# An antibody Fv on a sorting domain, side chain by side chain

The surface this antibody covers is made of short stretches of strand and the loops beside them, with exposed hydrophobic side chains lying near a glycine-rich turn. It belongs to a secretion system C-terminal sorting domain-containing protein from Bacteroidota.

Target sequence: MDKHLTVYPISTGDQLNVFATEELSCIRVMDMGGNVLTTTDNLHGKHDTMDIGSLPSATYIVEVTFQDKRTCRSVFVKM

Starting Fv: VH: DVQLQESGPSLVKPSQTLSLTCSVTGDSITSKGWSWIRKFPGNRLEYMGFVNKTGFTLYNPSLKSRISITRDTSKNQYYLDLNSVTTEDTATYYCANVFGAYWGQGTLVTVSA VL: DIVLTQSPATLSVTPGNSVSLSCRASQSINRALHWYQQKSHESPRLLIKYTNTLVSGIPSRFSGSGSGTDFTLSINSVETEDFGMYFCQQVLFLPFTFGGGTKLEIK

The predicted pose of the binder on its target:
């Protein structure tokens, strides 16, 4: 898999900026157990912003699905 | 209810790979995330890494070149492989769910020539 | 890595008395701290999650407090079954490090 996901958490605690090397289709945020907490789908472009304001402070996993159905995963911390 | 049991060798030689199995009963391994934790002589605990219910793995950076955590969903087991062990890897190894609510009994692994 | 410093290393107490165990983090972990008990020849047992949430089935004499870098586990009226090791664990940043432990022993 040559696709890369780069995630830069926003210090406000309410936003997660997601950057990718290929066209996005869907972004999912999961807890460490892999339970999906929030989903944004029907995406286009290589960047989107997610509202994470309702999530408590913890380590989370972000999963990106590309237009070709391949996936990449990364971790972030919400303060 | 949910029960975890470690199994594997109790003695491993330096430079070999330490391989352990955690057998899970009372739940499917695809319903939760699962971790490995070890306790060194002197009561120091170390979080080693996890595999979650989607199959995503994440490892302690101090171990990332040597550690692999995998699953076999048909056997309801998950595994630890730790490569290139030294005597400093002597510890009691525990399997546990990722949130710390369920633990195996632990298995002592000694690394000795 | 976040260092958790537990104090005291050993705490001697007569059953019936109350105790407090300290865990101090090298940087803020918000409220992301768990407490475990481990008795001899047993697995760790989760007592408190996220600073002050008592795990189901754990006696109410256990309680937790703190925030940021300073955390306390309190045991009101220690019982003989409470003797053993107590560990804190931070769960905000990987790796999820543990404290060095406090041994609670009979005086």
């Amino acid at each position: 898999m040559d696709k890369h996901l780069t995630v830069y958490p926003i210090s406000t605690g309410d936003q997660l900026n997601v950057f990718a090397t290929e066209e996005l289709s869907c972004i999912r945020v999961m807890d460490m157990g892999g339970n999906v907490l929030t989903t944004t789908d029907n995406l286009h472009g290589k960047h989107d912003t997610m509202d994470i304001g309702s999530l408590p402070s913890a380590t989370y996993i972000v999963e990106v699905t590309f237009q070709d159905k391949r996936t990449c995963r990364s971790v972030f911390v919400k303060m | 209810d949910v029960q975890l049991q470690e199994s594997g060798p109790s003695l491993v030689k330096p430079s070999q790979t330490l391989s352990l199995t955690c057998s899970v009963t009372g739940d499917s391994i695809t319903s939760k995330g699962w971790s490995w934790i070890r306790k060194f002589p002197g009561n120091r605990l170390e979080y080693m890494g996890f595999v979650n219910k989607t199959g995503f793995t994440l490892y302690n950076p101090s171990l990332k070149s040597r550690i692999s955590i995998t699953r076999d969903t048909s056997k309801n087991q998950y595994y630890l492989d730790l490569n290139s062990v030294t005597t400093e890897d002597t510890a009691t190894y525990y399997c546990a769910n990722v949130f710390g609510a369920y633990w195996g009994q632990g298995t002592l692994v000694t690394v000795s020539a | 890595d976040i260092v958790l410093t537990q104090s005291p290393a050993t705490l001697s107490v007569t059953p019936g008395n109350s105790v407090s165990l300290s865990c101090r983090a090298s940087q803020s972990i918000n409220r992301a701290l768990h407490w475990y008990q481990q008795k001899s020849h047993e697995s760790p047992r989760l007592l408190i999650k996220y600073t002050n949430t008592l795990v189901s089935g754990i006696p109410s004499r256990f309680s937790g407090s703190g925030s940021g870098t300073d955390f306390t586990l309190s045991i009101n009226s220690v019982e003989t079954e409470d003797f053993g090791m107590y560990f804190c664990q931070q769960v905000l940043f990987l790796p999820f490090t543990f404290g060095g432990g406090t041994k609670l022993e009979i005086k």

All structures and binding effects here come from computation, and none has been measured in a lab. Numbering runs sequentially along each chain rather than following an antibody scheme. Binder residues carry a VH or VL label, and unlabelled residues belong to the target. Each variant is compared with the baseline, the best design up to that point.

## VH CDR2 and the edges of the site

What do VH F50W and T54N do together? VH Phe50 rests against Met32, and VH Thr54 against Gly34.

Prediction: The variant scores below the baseline. VH Trp50 hydrogen-bonds to the Met32 backbone and VH Asn54 to that of Gly34, but VH Asn52 loses its own bond to Met32, and VL Leu92 leaves Ser57. The new bonds may not compensate for the contacts they replace.

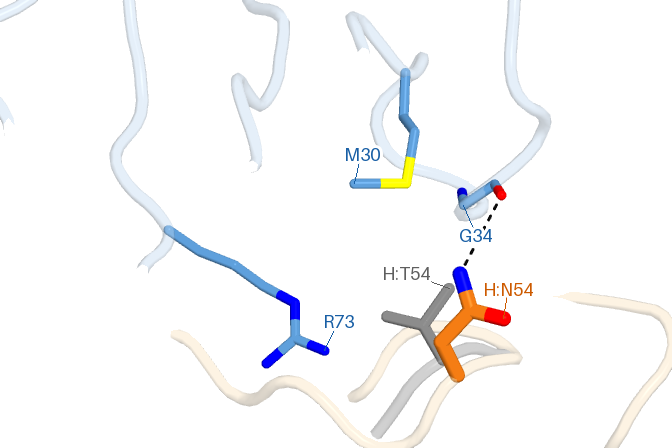
VH T54N near Met30, Gly34 and Arg73, with the old side chain in gray, the new one in orange and target residues in blue. Throughout, dashed lines are the polar contacts of just the one model drawn; only those that persist from model to model count as bonds in the text.

How does the Fv respond to VL N30G, V55E and F93I? VL Asn30 hydrogen-bonds to Ser57, VL Val55 has no consistent contact, and VL Phe93 lies against Val77 and Met79.

Prediction: Affinity is expected to stay about the same, so the baseline stands. VL Gly30 and VL Glu55 make no lasting contact, and VL Ile93 keeps only Val77. Neither the Ser57 bond nor the aromatic ring appears essential.

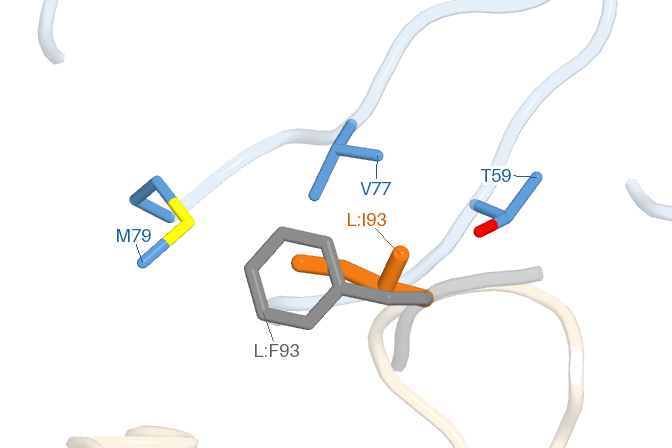
VL F93I with Thr59, Val77 and Met79.

What about VH G33S, in CDR1, with VL L94F, in CDR3? VH Gly33 only grazes the target's Gly33, and VL Leu94 just reaches Thr59.

Prediction: This variant is far less likely to bind, by the model, which cannot place it reliably on the target. Both replacements add bulk, so crowding is plausible, though neither can be singled out.

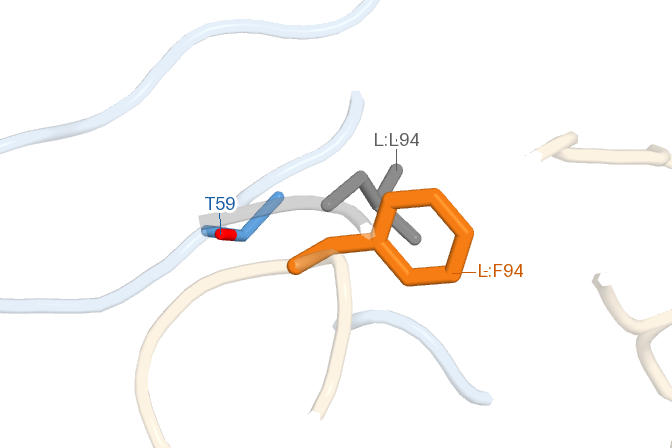
VL L94F beside Thr59.

## VL CDR3 and its surroundings

What happens when VL V55E, in CDR2, is paired with VL V91G, in CDR3? Neither valine touches the target consistently.

Prediction: The pair is expected to enhance affinity, and both replacements enter the baseline. VL Glu55 still makes no lasting contact, while VL Gly91 brushes Ala58 and Thr59, and VL Leu94 now settles against Thr59. Removing a branched side chain may let the loop sit closer, but the two effects are not separated.

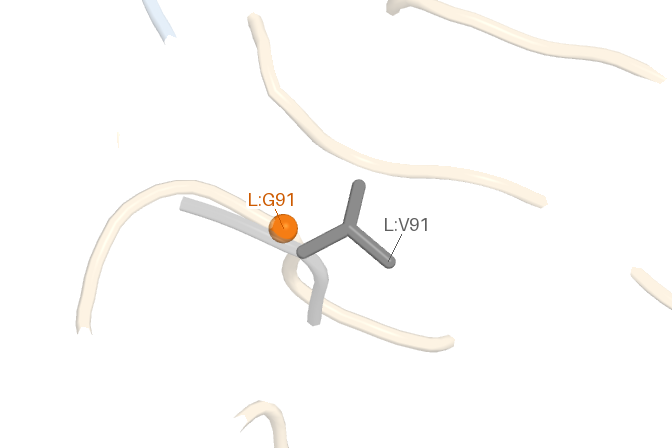
VL V91G, with no target residue near enough to be drawn.

How do VH L58A and VL L92I fare? VH Leu58 touches Val75. VL Leu92 contacts Ser57, Ala58, Val77 and Met79, and its backbone hydrogen-bonds to Thr59.

Prediction: The variant scores about level with the baseline and is not kept. VL Ile92 reproduces the leucine's contacts, as a similar hydrophobic residue might. VH Ala58 falls short of Val75 and VL Leu94 leaves Thr59, apparently at little cost.

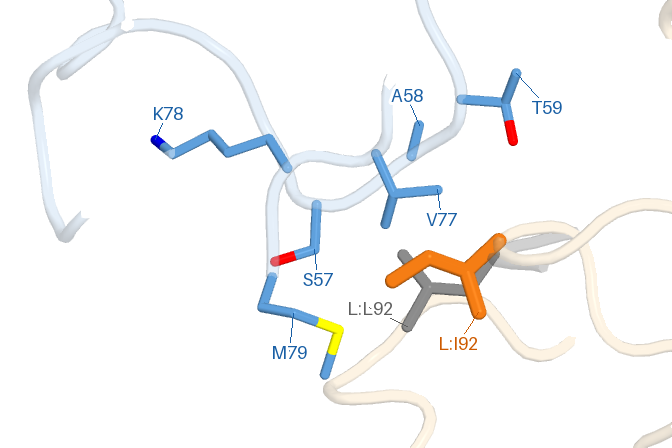
VL L92I among Ser57, Ala58, Thr59, Val77 and Met79.

## The Met32 loop and the flanking surfaces

What follows from VH T54M and F99S? VH Thr54 sits against Gly34, while VH Phe99, in CDR3, covers Asp31 and Gly33.

Prediction: Predicted affinity falls sharply. VH Met54 still touches Gly34, but VH Ser99 has no stable contact, and VH Val98 loses Met32 as VL Leu94 picks it up. A flat ring can lie close against a glycine-containing turn, so its loss is the likelier cause, though the methionine may contribute.

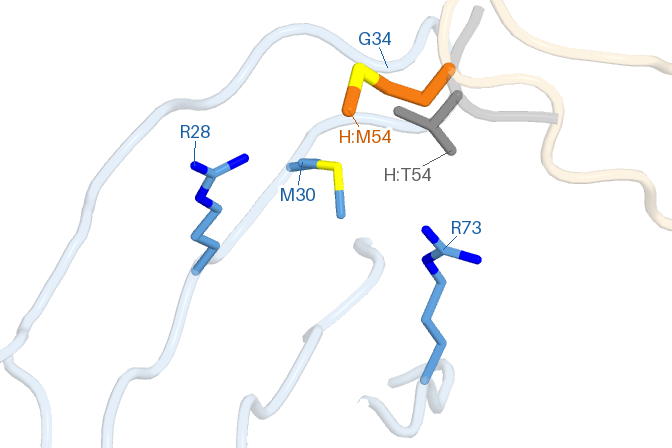
VH T54M near Arg28, Met30, Gly34 and Arg73.

What is the effect of VH N52Q and K53L with VL L92Y? VH Asn52 hydrogen-bonds to the Met32 backbone, and VH Lys53 to Asn35 and, backbone to backbone, Gly33. VL Leu92 sits among Ser57, Ala58, Val77 and Met79 and bonds to Thr59.

Prediction: The variant scores far below the baseline, and no dependable binding orientation emerges. Lengthening the amide, removing the lysine's hydrogen-bonding group and enlarging the leucine could each disturb the fit.

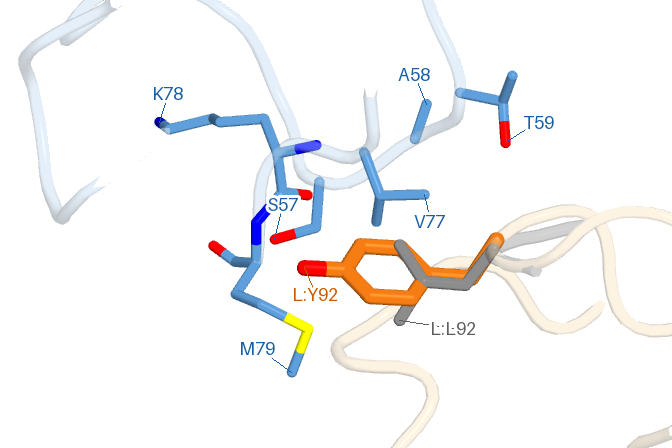
VL L92Y superimposed on the baseline complex, near Ser57, Ala58, Thr59, Val77 and Met79.

What does VL N30Y do alone? In CDR1, VL Asn30 now hydrogen-bonds to both Ser57 and the Met79 backbone.

Prediction: Predicted affinity is essentially unchanged, and the baseline stays. VL Tyr30 leans on Met79, which VL Leu92 gives up. Trading polar bonds for nonpolar contact seems an even exchange here.

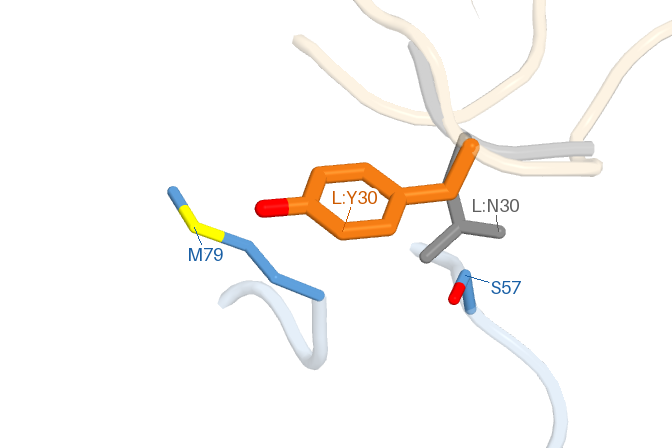
VL N30Y with Ser57 and Met79.

How does VH F56H compare? VH Phe56, in CDR2, lies across Ile61, Arg73 and Val75.

Prediction: The variant is expected to be a much weaker binder, and its position on the target is uncertain. Histidine is smaller and more polar, probably a poor match for a patch formed by aliphatic side chains and an arginine.

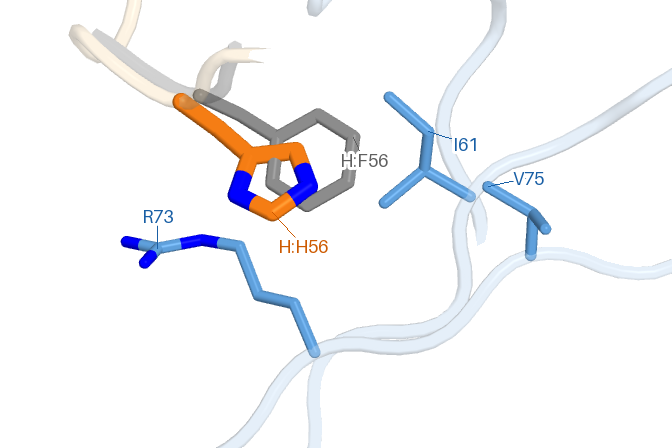
VH F56H with Ile61, Arg73 and Val75.

And VH F56L together with VL G91L? The starting point is the same VH Phe56 ring, plus the light touch of VL Gly91 on Ala58 and Thr59.

Prediction: These replacements are expected to reduce affinity. VH Leu56 holds Ile61 and Arg73 but misses Val75. VL Leu91 only skims Met32, Ala58 and Thr59, and VL Leu94 loses Thr59. Either reduced coverage at VH 56 or renewed bulk at VL 91 could be responsible.

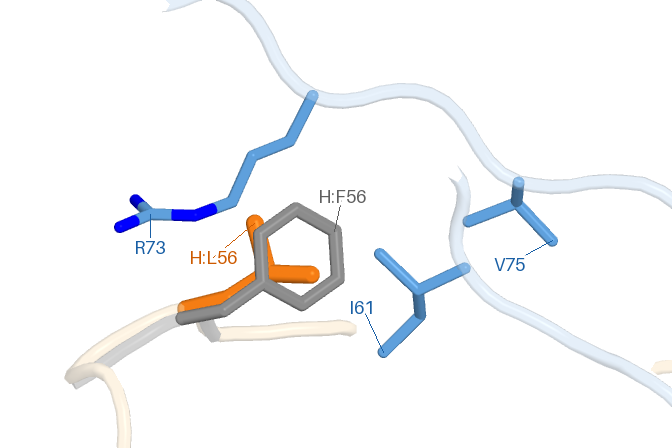
VH F56L with Ile61, Arg73 and Val75.

## Around the tip of VH CDR2

What comes of combining VH K32G, VH T54V and VL N30Y? VH Lys32, in CDR1, grazes Gly33, VH Thr54 contacts Gly34, and VL Asn30 bonds to Ser57 and Met79.

Prediction: Predicted affinity rises, and all three are carried forward. VH Val54 meets Met30 and Arg73, and its backbone hydrogen-bonds to Arg73. VH Gly32 still grazes Gly33. VL Tyr30 again takes Met79 from VL Leu92, and VL Leu94 leaves Thr59.

Since the tyrosine was neutral alone, the gain probably involves VH. Valine has threonine's shape with a methyl in place of the hydroxyl, which may suit Met30, but its effect cannot be separated from that of VH K32G.

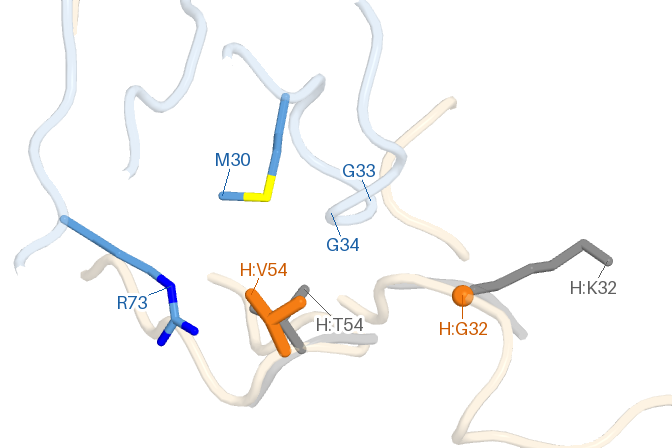
VH T54V and K32G with the target's Met30, Gly33, Gly34 and Arg73.

Where do VH N52T and L58M lead? VH Asn52 bonds to the Met32 backbone and touches Gly33, while VH Leu58 now only just reaches Val75.

Prediction: By the model, binding becomes much less likely. VH Met58 contacts Val75 and VL Leu94 regains Thr59, but VH Thr52 keeps only Gly33. VH Val54 loses Met30 and its Arg73 bond, and VL Tyr50 loses Pro56. Threonine may be too short to bond to Met32.

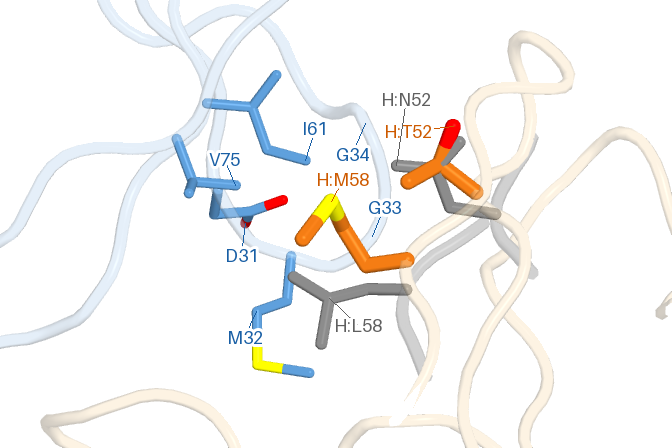
VH N52T and L58M near Met32, Gly33, Ile61 and Val75.

What about VH N52I by itself? It replaces the same asparagine, bonded to Met32 and resting on Gly33.

Prediction: The score drops far below the baseline's. VH Ile52 touches Met32, Gly33, Gly34 and Ile61, VH Phe99 gains Met32, and VL Tyr50 gains Ala58. Yet the Met32 hydrogen bond is gone, as is the bond from VH Val54 to Arg73. Extra nonpolar contact seems no substitute for an amide that pairs with the backbone and may also brace the loop.

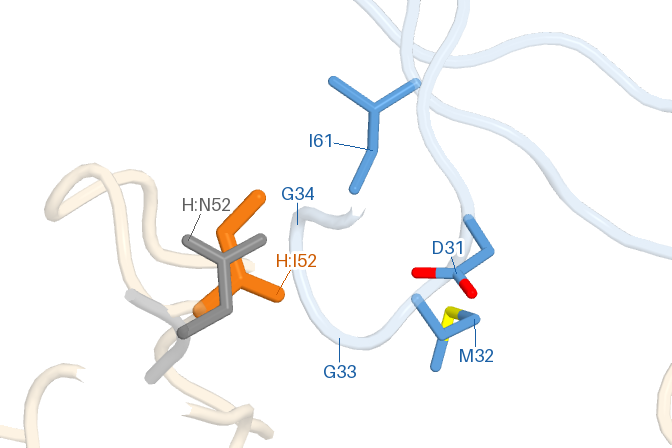
VH N52I with Asp31, Met32, Gly33, Gly34 and Ile61.

## The aromatic positions

How does VL F93Q play out? VL Phe93 contacts Val77 and Met79.

Prediction: This variant is expected to be a stronger binder and becomes the baseline. VL Gln93 keeps only Val77. Its neighbor VL Leu92 gives up Ala58 but gains a backbone-to-backbone bond with Thr59, and VH Leu58 closes onto Val75. A flexible polar residue may help the loop align. Ring removal alone is a doubtful explanation, since the variant containing VL F93I showed no gain.

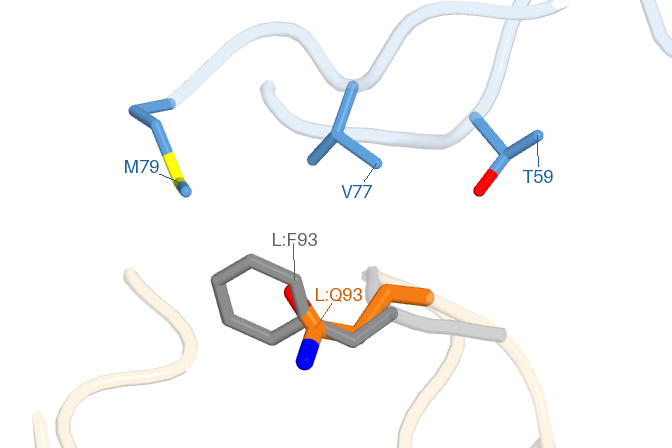
VL F93Q with Thr59, Val77 and Met79.

What do VH F56Y, VL Y30N and VL G91L do as a set? VH Phe56 covers Ile61 and Arg73, VL Tyr30 touches Ser57 and Met79, and VL Gly91 brushes Ala58 and Thr59.

Prediction: A large fall in affinity is expected. VH Tyr56 adds Val75, VL Asn30 bonds to Ser57, and VL Leu91 remains a marginal contact. Meanwhile VH Val54 loses its Arg73 bond and VL Gln93 loses Val77. The added hydroxyl or the leucine's bulk may upset the fit, but the contacts do not say which.

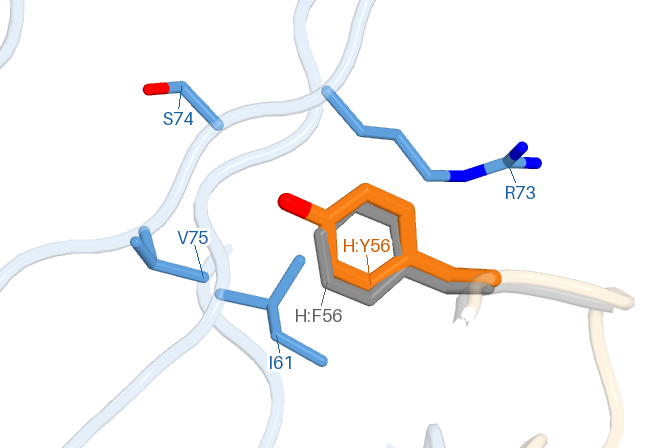
VH F56Y near Ile61, Arg73, Ser74 and Val75.

What happens with VH F99Y and VL Y30L? VH Phe99 lies over Asp31 and Gly33, and VL Tyr30 against Ser57 and Met79.

Prediction: The variant ends up far below the baseline in score, and the Fv shifts on the target. VH Tyr99 hydrogen-bonds to the backbone of Met32 and Gly33, while VL Leu30 keeps only Met79. Despite new contacts elsewhere, VH Asn52 loses its Met32 bond, and VH Val54 loses Met30 and its Arg73 bond. The hydroxyl may compete with VH Asn52 for the loop.

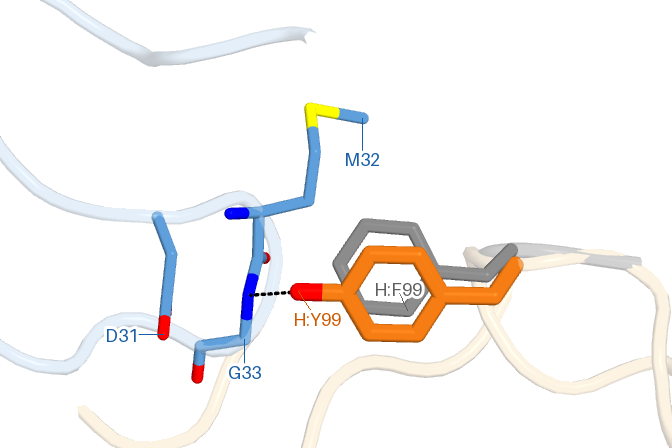
VH F99Y near Asp31, Met32 and Gly33, with the baseline overlaid on the variant's complex.

What is the result of VH S31N, F56H and F99H? VH Ser31 has no regular contact, VH Phe56 covers Ile61 and Arg73, and VH Phe99 covers Asp31 and Gly33.

Prediction: Modelled affinity falls steeply, and the Fv sits differently. VH Asn31 makes no lasting contact, VH His56 keeps only Arg73, and VH His99 scarcely reaches Met32. VH Leu58 moves onto Ile61 and Arg73, while VH Asn52 lets go of the loop and VH Val54 leaves Met30. VH F56H was already costly alone and may explain much of this.

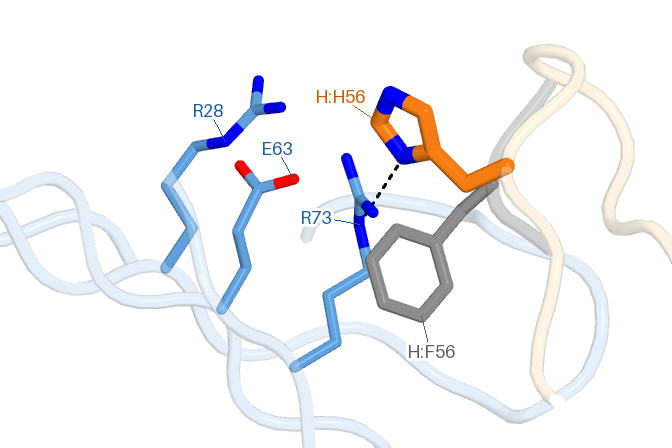
VH F56H near Arg28, Glu63 and Arg73, with the baseline overlaid on the variant's complex.

## What this surface asks of a binder

The best design carries VH K32G and T54V with VL N30Y, V55E, V91G and F93Q. It scores far above the starting Fv, and its interface is predicted with confidence.

Final Fv: VH: DVQLQESGPSLVKPSQTLSLTCSVTGDSITSGGWSWIRKFPGNRLEYMGFVNKVGFTLYNPSLKSRISITRDTSKNQYYLDLNSVTTEDTATYYCANVFGAYWGQGTLVTVSA VL: DIVLTQSPATLSVTPGNSVSLSCRASQSIYRALHWYQQKSHESPRLLIKYTNTLESGIPSRFSGSGSGTDFTLSINSVETEDFGMYFCQQGLQLPFTFGGGTKLEIK

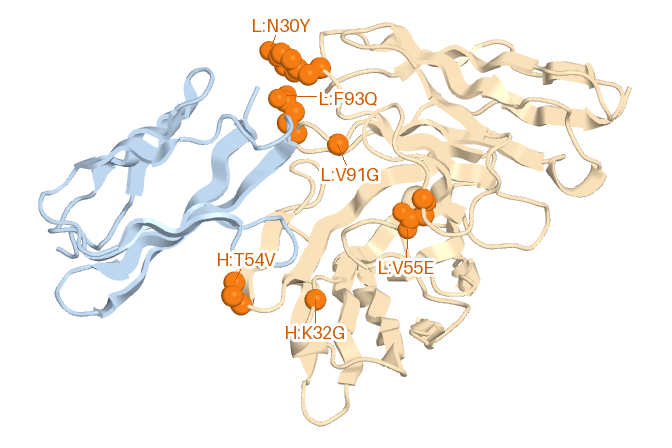
The final complex, with the target in pale blue, the binder in pale orange and side chains that differ from the start as orange spheres.

The predictions favor a precise hold on the loop from Asp31 to Asn35. VH Asn52 bonds to the Met32 backbone, VH Lys53 bonds to Gly33 and Asn35, and VH Phe99 covers Asp31 and Gly33. Nonpolar VH Phe50, VH Val98 and VL Phe96 surround Met32.

On the strands, they favor phenylalanine at VH 56, over Ile61 and Arg73, and the design with valine at VH 54, beside Met30 and Arg73. In VL CDR3, the preferred combination is glycine at 91, an aliphatic residue at 92 whose backbone bonds to Thr59, and glutamine at 93. VL 30 and VH 58 appear more forgiving.

The predictions argue against replacing VH Asn52 or VH Phe56 and, less directly, against polar replacements at VH 99 or added bulk at VL 91, 92 and 94. On this target, a new hydrogen bond or contact seems to offer little if it disrupts the hold of VH CDR2.